# Tuning a minibinder against a YdhG-like protein

The surface this binder covers on its target, a YdhG-like domain-containing protein, is a patch of strands and flanking loops with several tyrosines and lysines. The binder is a helical miniprotein of 85 residues. All structures and binding effects here are computed estimates that experiments would have to confirm.

Target sequence: MEKNTPKMQFKNTDEYISSFPENVQNILNKLRDIIRESAPDAEEAISYGMPTFKLNGNLVHFAAYKNHIGFYPTPSGITAFEKELFSYKQSKGAVQFPIDKPIPFDIVKQIVEFRVKENKAKAGTKRTSTKVKSNYI

Starting binder: NKLSRLPTEEELEEYFEEMLKERGIKFGEDAEDVKKQFEVLAPALYDAILDKYDITGNEDFKDELADGVFIMAEHYKNRVIKALQ

Predicted structure:
Amino acid sequence: MEKNTPKMQFKNTDEYISSFPENVQNILNKLRDIIRESAPDAEEAISYGMPTFKLNGNLVHFAAYKNHIGFYPTPSGITAFEKELFSYKQSKGAVQFPIDKPIPFDIVKQIVEFRVKENKAKAGTKRTSTKVKSNYI
Amino acid sequence: NKLSRLPTEEELEEYFEEMLKERGIKFGEDAEDVKKQFEVLAPALYDAILDKYDITGNEDFKDELADGVFIMAEHYKNRVIKALQ
Repeated sequence: MEKNTPKMQFKNTDEYISSFPENVQNILNKLRDIIRESAPDAEEAISYGMPTFKLNGNLVHFAAYKNHIGFYPTPSGITAFEKELFSYKQSKGAVQFPIDKPIPFDIVKQIVEFRVKENKAKAGTKRTSTKVKSNYI
Repeated sequence: NKLSRLPTEEELEEYFEEMLKERGIKFGEDAEDVKKQFEVLAPALYDAILDKYDITGNEDFKDELADGVFIMAEHYKNRVIKALQ
């Protein structure tokens, strides 16, 4: 594996996306745009060798492979949308979207919106902030 | 490349450690962070193995491989967390 495995250390999402063929770049840019639209306050980074959005912690990750896009919205994001995702290969924390078929960007948008709400709710209960206790309703 | 049989847990650990090295991944310093890391690392390993090896036409094999990856990842995660204590 080491002899034939390229290094997967990118500086940022632009560099990552640029490393793929044009058709894959188009898919990845659309995915990035949908996530940006759903999570405008999220920061972008590379984590685990792949594009990552962060909003009060990790929000979602995605990566391109030879035949599919891997989308990693955490186990809760997969579980919450299990029915909508049933026709895709899914596992705990991940779903695979074949590159040769339409990507379900509407479902991606819904998953990201769910994850944003989940992360914001968790941030509101952190013990390092006393405003949660004083403003709780 | 072909996988003619399911990898052992030890072989899956080797694949995982290669991925960690290749991607420069370091584990967090507390159990909650490590748990969150594995929520991504386990399925990412499965995807990486599928990308590397030709397993076309055998969905049952893919399902068994996924189970093995998640079992190995659970054991590995628990060892990492124990080492933090």

Each mutant is made from the best design so far and compared with it. Substitutions are always in the binder.

## Mutant 1

Is binding gained or reduced with K52→I + E59→W? Greatly reduced, the prediction says. Binder K52, in helix 2, has no steady target contact, while E59, in helix 3, forms a salt bridge with target K89. The mutant yields no reliable bound structure, so the cause is unclear, and the starting design stays.

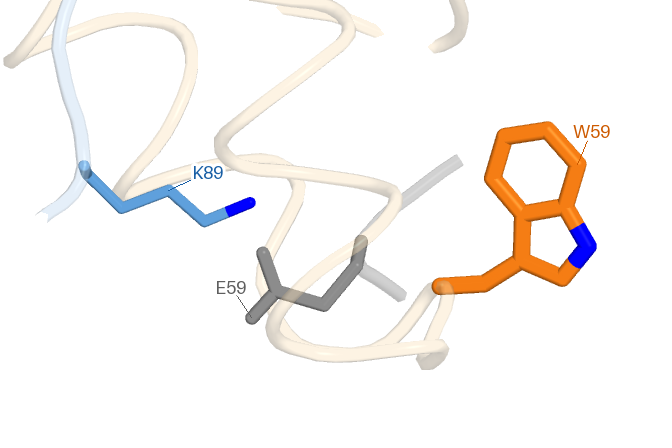
E59→W overlaid on the earlier pose near target K89, with the old side chain gray, the new one orange and target residues blue. The close-ups each come from a single predicted structure, whose polar contacts are dashed; a bond that most other predictions lack is treated as absent in the text.

## Mutant 2

Does K35→E + A44→V make this a weaker binder? No, a stronger one is predicted, and both substitutions carry forward. In helix 2, binder A44 only grazes target M50, Y65 and Y72, whereas the larger valine packs against M50 and Y72. Position 35 has no steady contact either way. Better hydrophobic filling is the likely explanation, though neither substitution is tested alone.

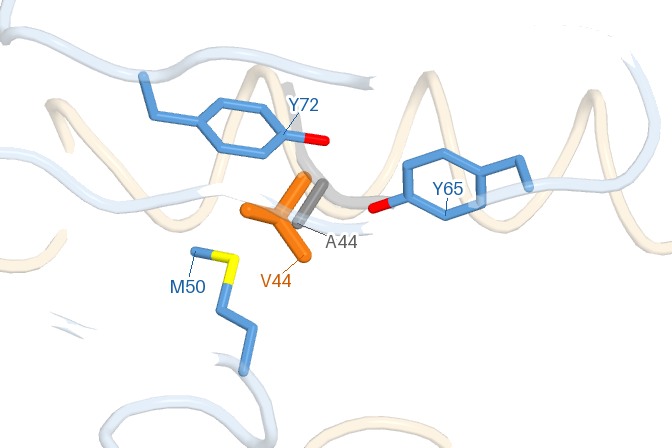
A44→V with target M50, Y65 and Y72.

## Mutant 3

Does A66→K weaken the interaction with the target? No, the modelled interaction tightens, and the lysine is kept. Alanine at this helix 3 position has no steady partner, but lysine lies against target S91 and donates a hydrogen bond to the backbone of target Q90. That added reach apparently outweighs the loss of binder D63's salt bridge to target K89.

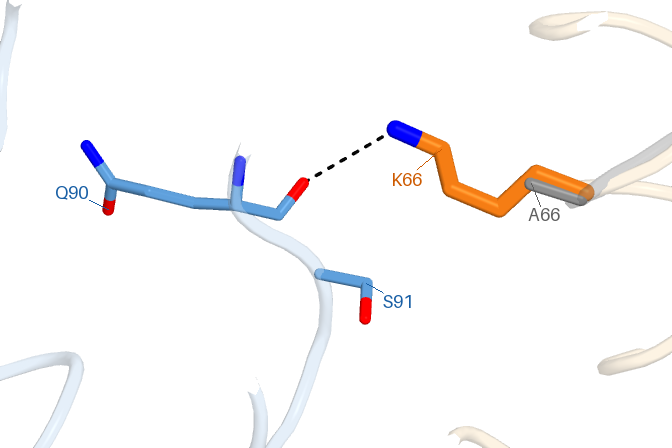
A66→K with target Q90 and S91.

## Mutant 4

Is binding gained or reduced with Q37→R? Predicted binding is sharply reduced, so glutamine stays. Binder Q37, in helix 2, rests against target Y48, and with arginine no dependable pose emerges. A longer, positively charged side chain may fit poorly beside that ring.

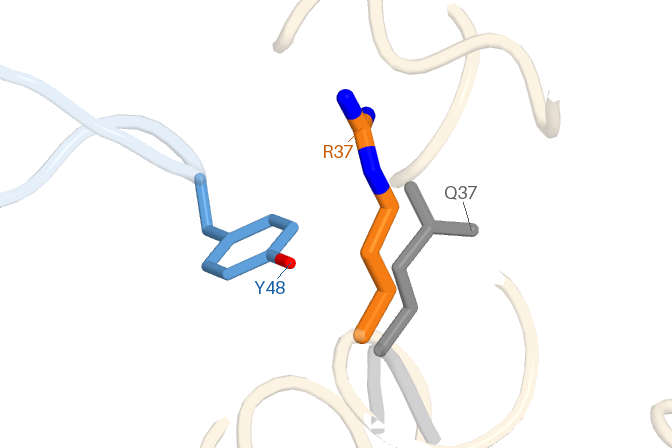
Q37→R overlaid on the earlier pose beside target Y48.

## Mutant 5

Does P43→W + K66→V make the design a weaker binder? Yes, it is expected to be far weaker, and the pair is dropped. Binder P43, in helix 2, sits against target Y72 and A94, where tryptophan may be too bulky. Valine also cannot supply lysine's hydrogen bond to target Q90. The mutant's placement is uncertain, and either change could be responsible.

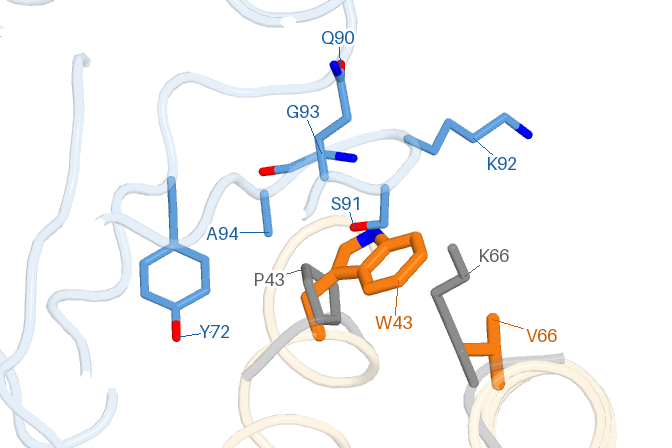
P43→W + K66→V with target Y72, Q90, S91 and A94.

## Mutant 6

Does P43→M + D51→S weaken the interaction? Yes, severely in the prediction, and neither is kept. The pair replaces the compact proline beside target Y72 and the helix 2 aspartate that touches target Y65 and hydrogen-bonds with target K66. Methionine may crowd its site or serine may fall short, but no trustworthy complex is available to tell.

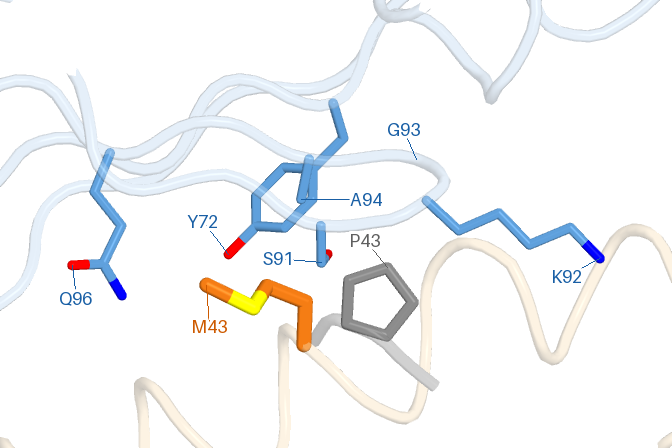
P43→M with target Y72, G93 and A94.

## Mutant 7

Is binding gained or reduced with E39→D + E59→V? Neither; computed binding is about the same, and the pair is not adopted. The shorter aspartate in helix 2 still meets target P75. Valine gives up the salt bridge to target K89, which suggests that this charge pair contributes little.

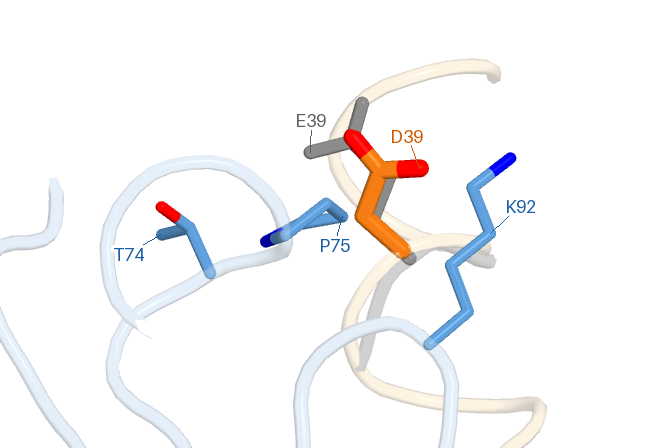
E39→D with target T74, P75 and K92.

## Mutant 8

Does I25→F + K66→I make this a weaker binder? Yes, much weaker as modelled, so both are discarded. In the binder's loop, phenylalanine contacts target Y48 as I25 does. Isoleucine at 66 still touches target S91 but loses the hydrogen bond to Q90, while binder D63 regains its bridge to target K89. The cost could come from extra bulk at 25, the missing lysine, or both.

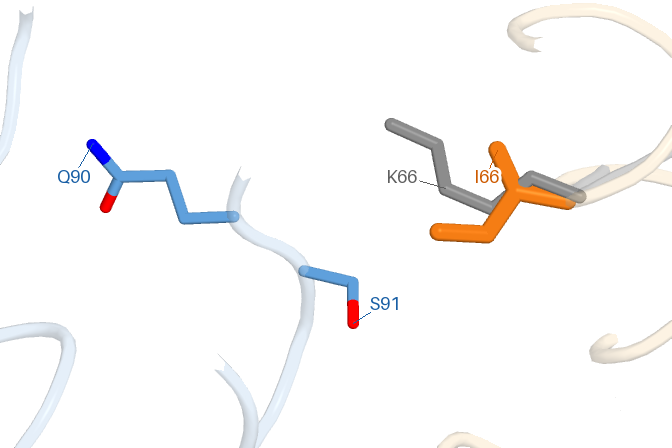
K66→I with target Q90 and S91.

## Mutant 9

Does E59→Y weaken the interaction? No, the predicted interaction is essentially unaffected, and glutamate stays. Tyrosine makes no steady contact, so the bridge to target K89 disappears, while binder P43 and D47 pick up some packing. The bridge again looks dispensable, as salt bridges exposed to water often are.

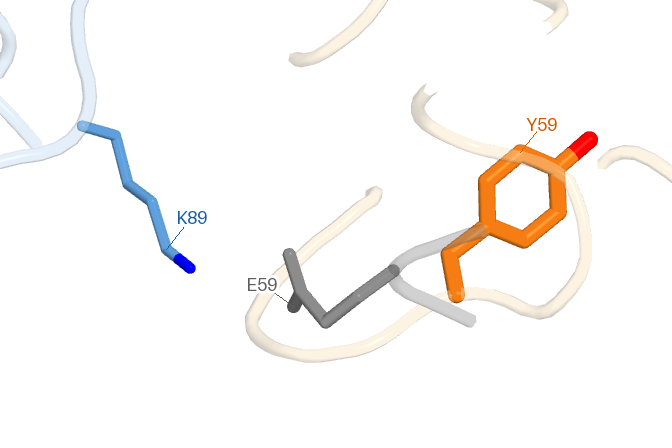
E59→Y with target K89.

## Mutant 10

Is binding gained or reduced with I25→Y + D47→E? It is predicted to fall steeply, and the pair is set aside. Binder I25 leans on target Y48, and D47, in helix 2, hydrogen-bonds to target H68, Y72 and Q96. Glutamate keeps the charge, but its extra carbon could misalign that network, and tyrosine could crowd Y48. Without a convincing pose, both remain guesses.

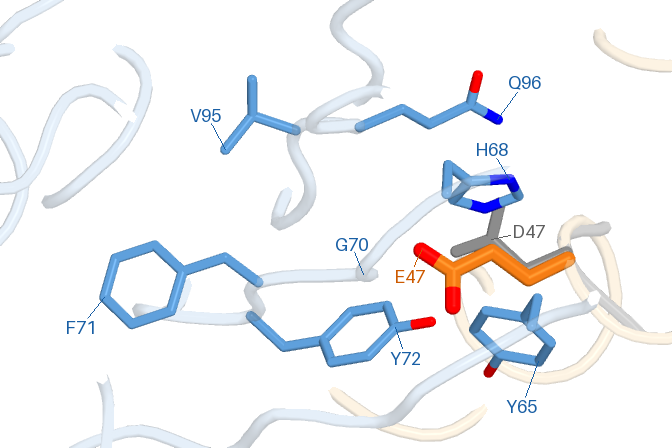
D47→E overlaid on the earlier pose among target Y65, H68, Y72 and Q96.

## Mutant 11

Does E22→N + P43→W make the binder weaker? Yes, far weaker by prediction, and neither goes forward. In helix 1, asparagine keeps contact with target M8 and adds T5, but loses the backbone hydrogen bond to Q9. Tryptophan reaches target S91 as well as Y72 and A94. The pose shifts, breaking binder K66's bond to target Q90 and binder F70's contact with target K92. The large ring plausibly displaces the binder, although its effect is not isolated.

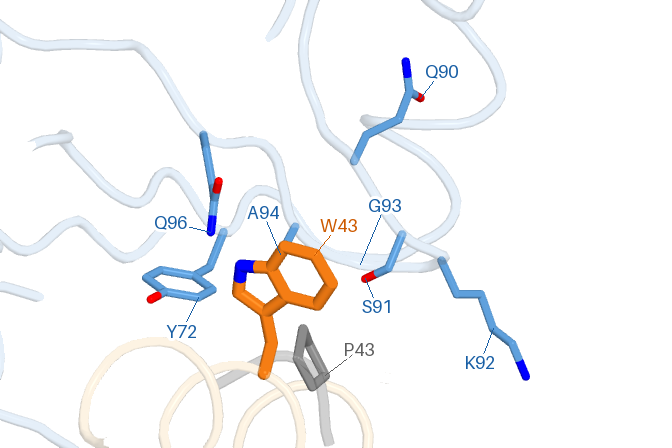
P43→W with target Y72, S91 and A94.

## Mutant 12

Does Y46→H + A48→F weaken the interaction? No, the computed interaction hardly changes, and the best design so far stands. Before and after, these helix 2 positions only brush target Q96 and Y65, respectively, so they seem peripheral. Some contacts elsewhere lapse without evident cost, including binder K66's hydrogen bond to target Q90.

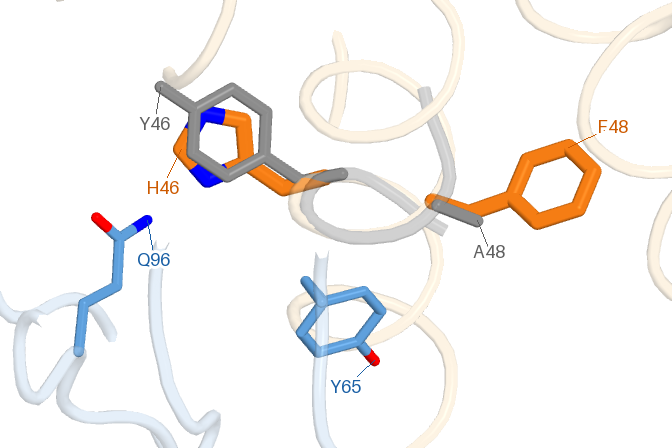
Y46→H + A48→F with target Y65 and Q96.

## Mutant 13

Is binding gained or reduced with D47→E + D51→V? Heavily reduced in the model, so both aspartates stay. The binder takes a different pose, in which neither new residue holds a steady contact. The aspartates' hydrogen bonds to target H68, Y72, Q96 and K66 are gone, as is their packing on Y65. Together, these contacts probably hold helix 2 in position.

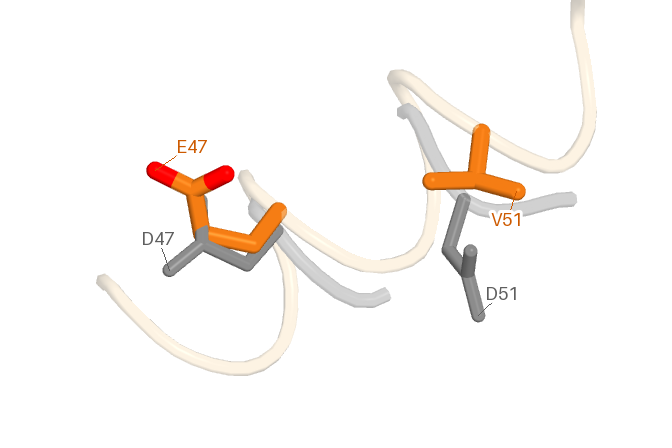
D47→E + D51→V, with the old binder overlaid on the new pose.

## Mutant 14

Does L41→M + K66→E make this a weaker binder? Yes, it is predicted to be weaker, and the pair is dropped. Methionine in helix 2 preserves leucine's contact with target Y48. Glutamate trades lysine's contacts with target Q90 and S91 for a salt bridge to K89. That may be a poor exchange, though methionine could share the blame.

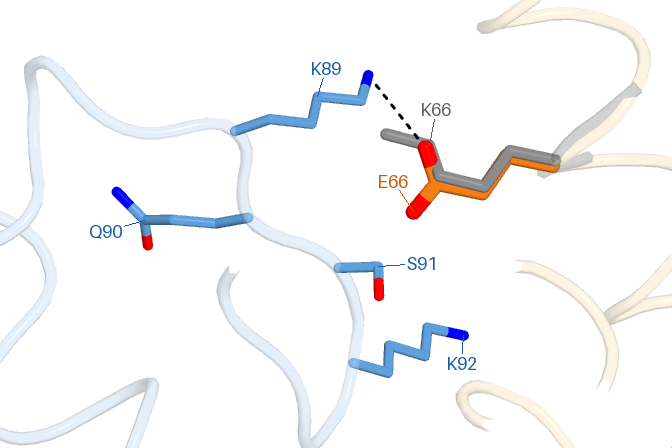
K66→E with target K89, Q90, S91 and K92.

## Mutant 15

Does E29→D + K36→E weaken the interaction? No, it is expected to tighten, and both substitutions carry forward. Neither loop position 29 nor helix 2 position 36 steadily touches the target, before or after, so contacts do not explain the gain. A more negative binder might suit this lysine-bearing surface.

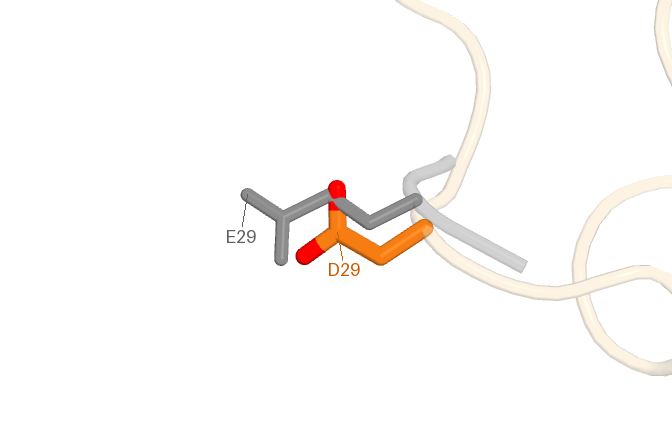
E29→D, with no target residue close enough to draw.

## Mutant 16

Is binding gained or reduced with Q37→S + F70→Y? Neither; predicted binding stays about level, and the pair is not retained. Serine still touches target Y48. In helix 3, tyrosine keeps phenylalanine's packing against target S91 and K92 and adds hydrogen bonds to both, while binder K66 loses its bond to target Q90. These changes may offset each other.

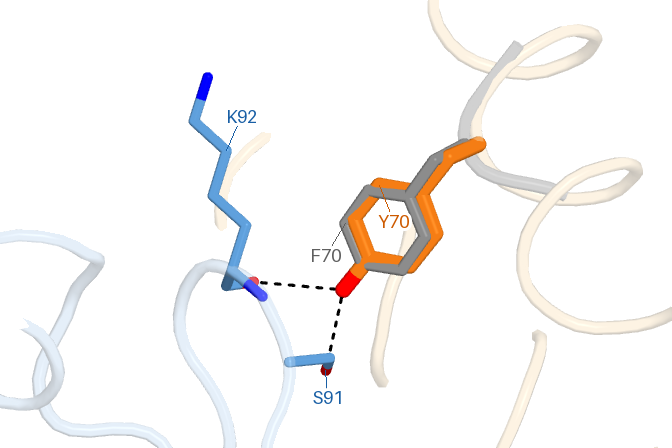
F70→Y with target S91 and K92.

## Mutant 17

Does A48→V + F70→E make the design a weaker binder? No, modelled binding is roughly unchanged, and the best design so far remains. Valine, like alanine, only skims target Y65. Glutamate gives up the ring's packing against target S91 and K92 and scarcely reaches S91, suggesting that an aromatic side chain is optional here.

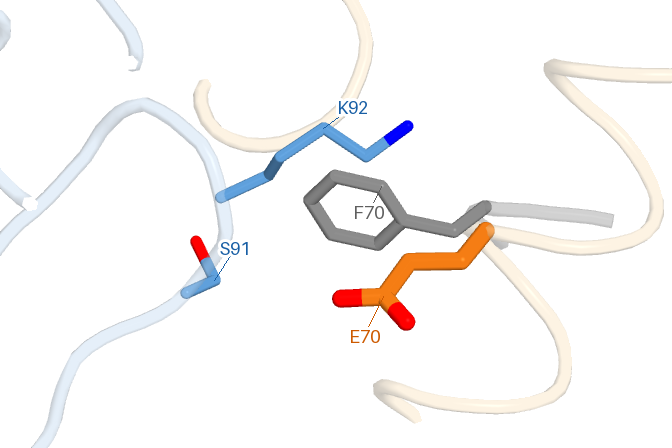
F70→E with target S91 and K92.

## Which design comes out best?

The best design is mutant 15, which carries E29→D + K35→E + K36→E + A44→V + A66→K. It is predicted to bind far better than the start, and its interface is modelled with confidence.

Final binder: NKLSRLPTEEELEEYFEEMLKERGIKFGDDAEDVEEQFEVLAPVLYDAILDKYDITGNEDFKDELKDGVFIMAEHYKNRVIKALQ

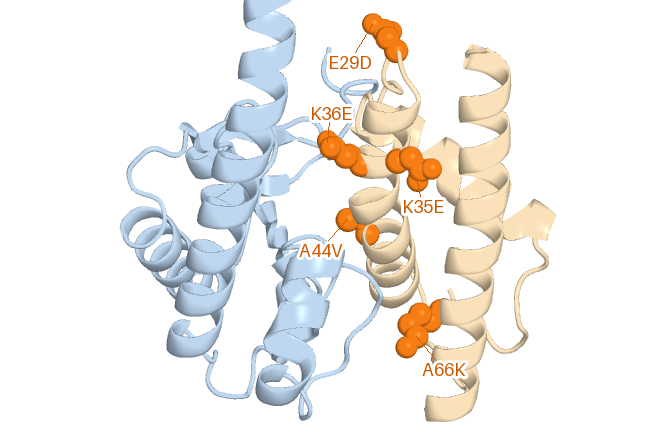
The final complex, with the target pale blue, the binder pale orange and side chains that differ from the start as orange spheres.

## What does this target want from a binder?

The predictions favor a closely fitted helix 2. It presents compact P43 to target Y72 and A94, and hydrophobic V44 to target M50 and Y72. Short acidic side chains supply its polar contacts: binder D47 with target H68, Y72 and Q96, and binder D51 with target K66. Meanwhile, binder R23, I25, Q37, V40 and L41 gather around target Y48.

On helix 3, lysine is the favored residue at binder position 66, where it reaches target Q90 and S91, although its hydrogen bond can lapse at little predicted cost. Acidic residues at binder positions 35 and 36 accompany predicted gains, while positions 39, 46, 48, 59 and 70 tolerate some variety.

The predictions argue against arginine at binder position 37. They also disfavor mutants with larger residues at 43, aromatic rings at 25, or replacements for binder D47, D51 or K66, though that evidence comes from paired substitutions.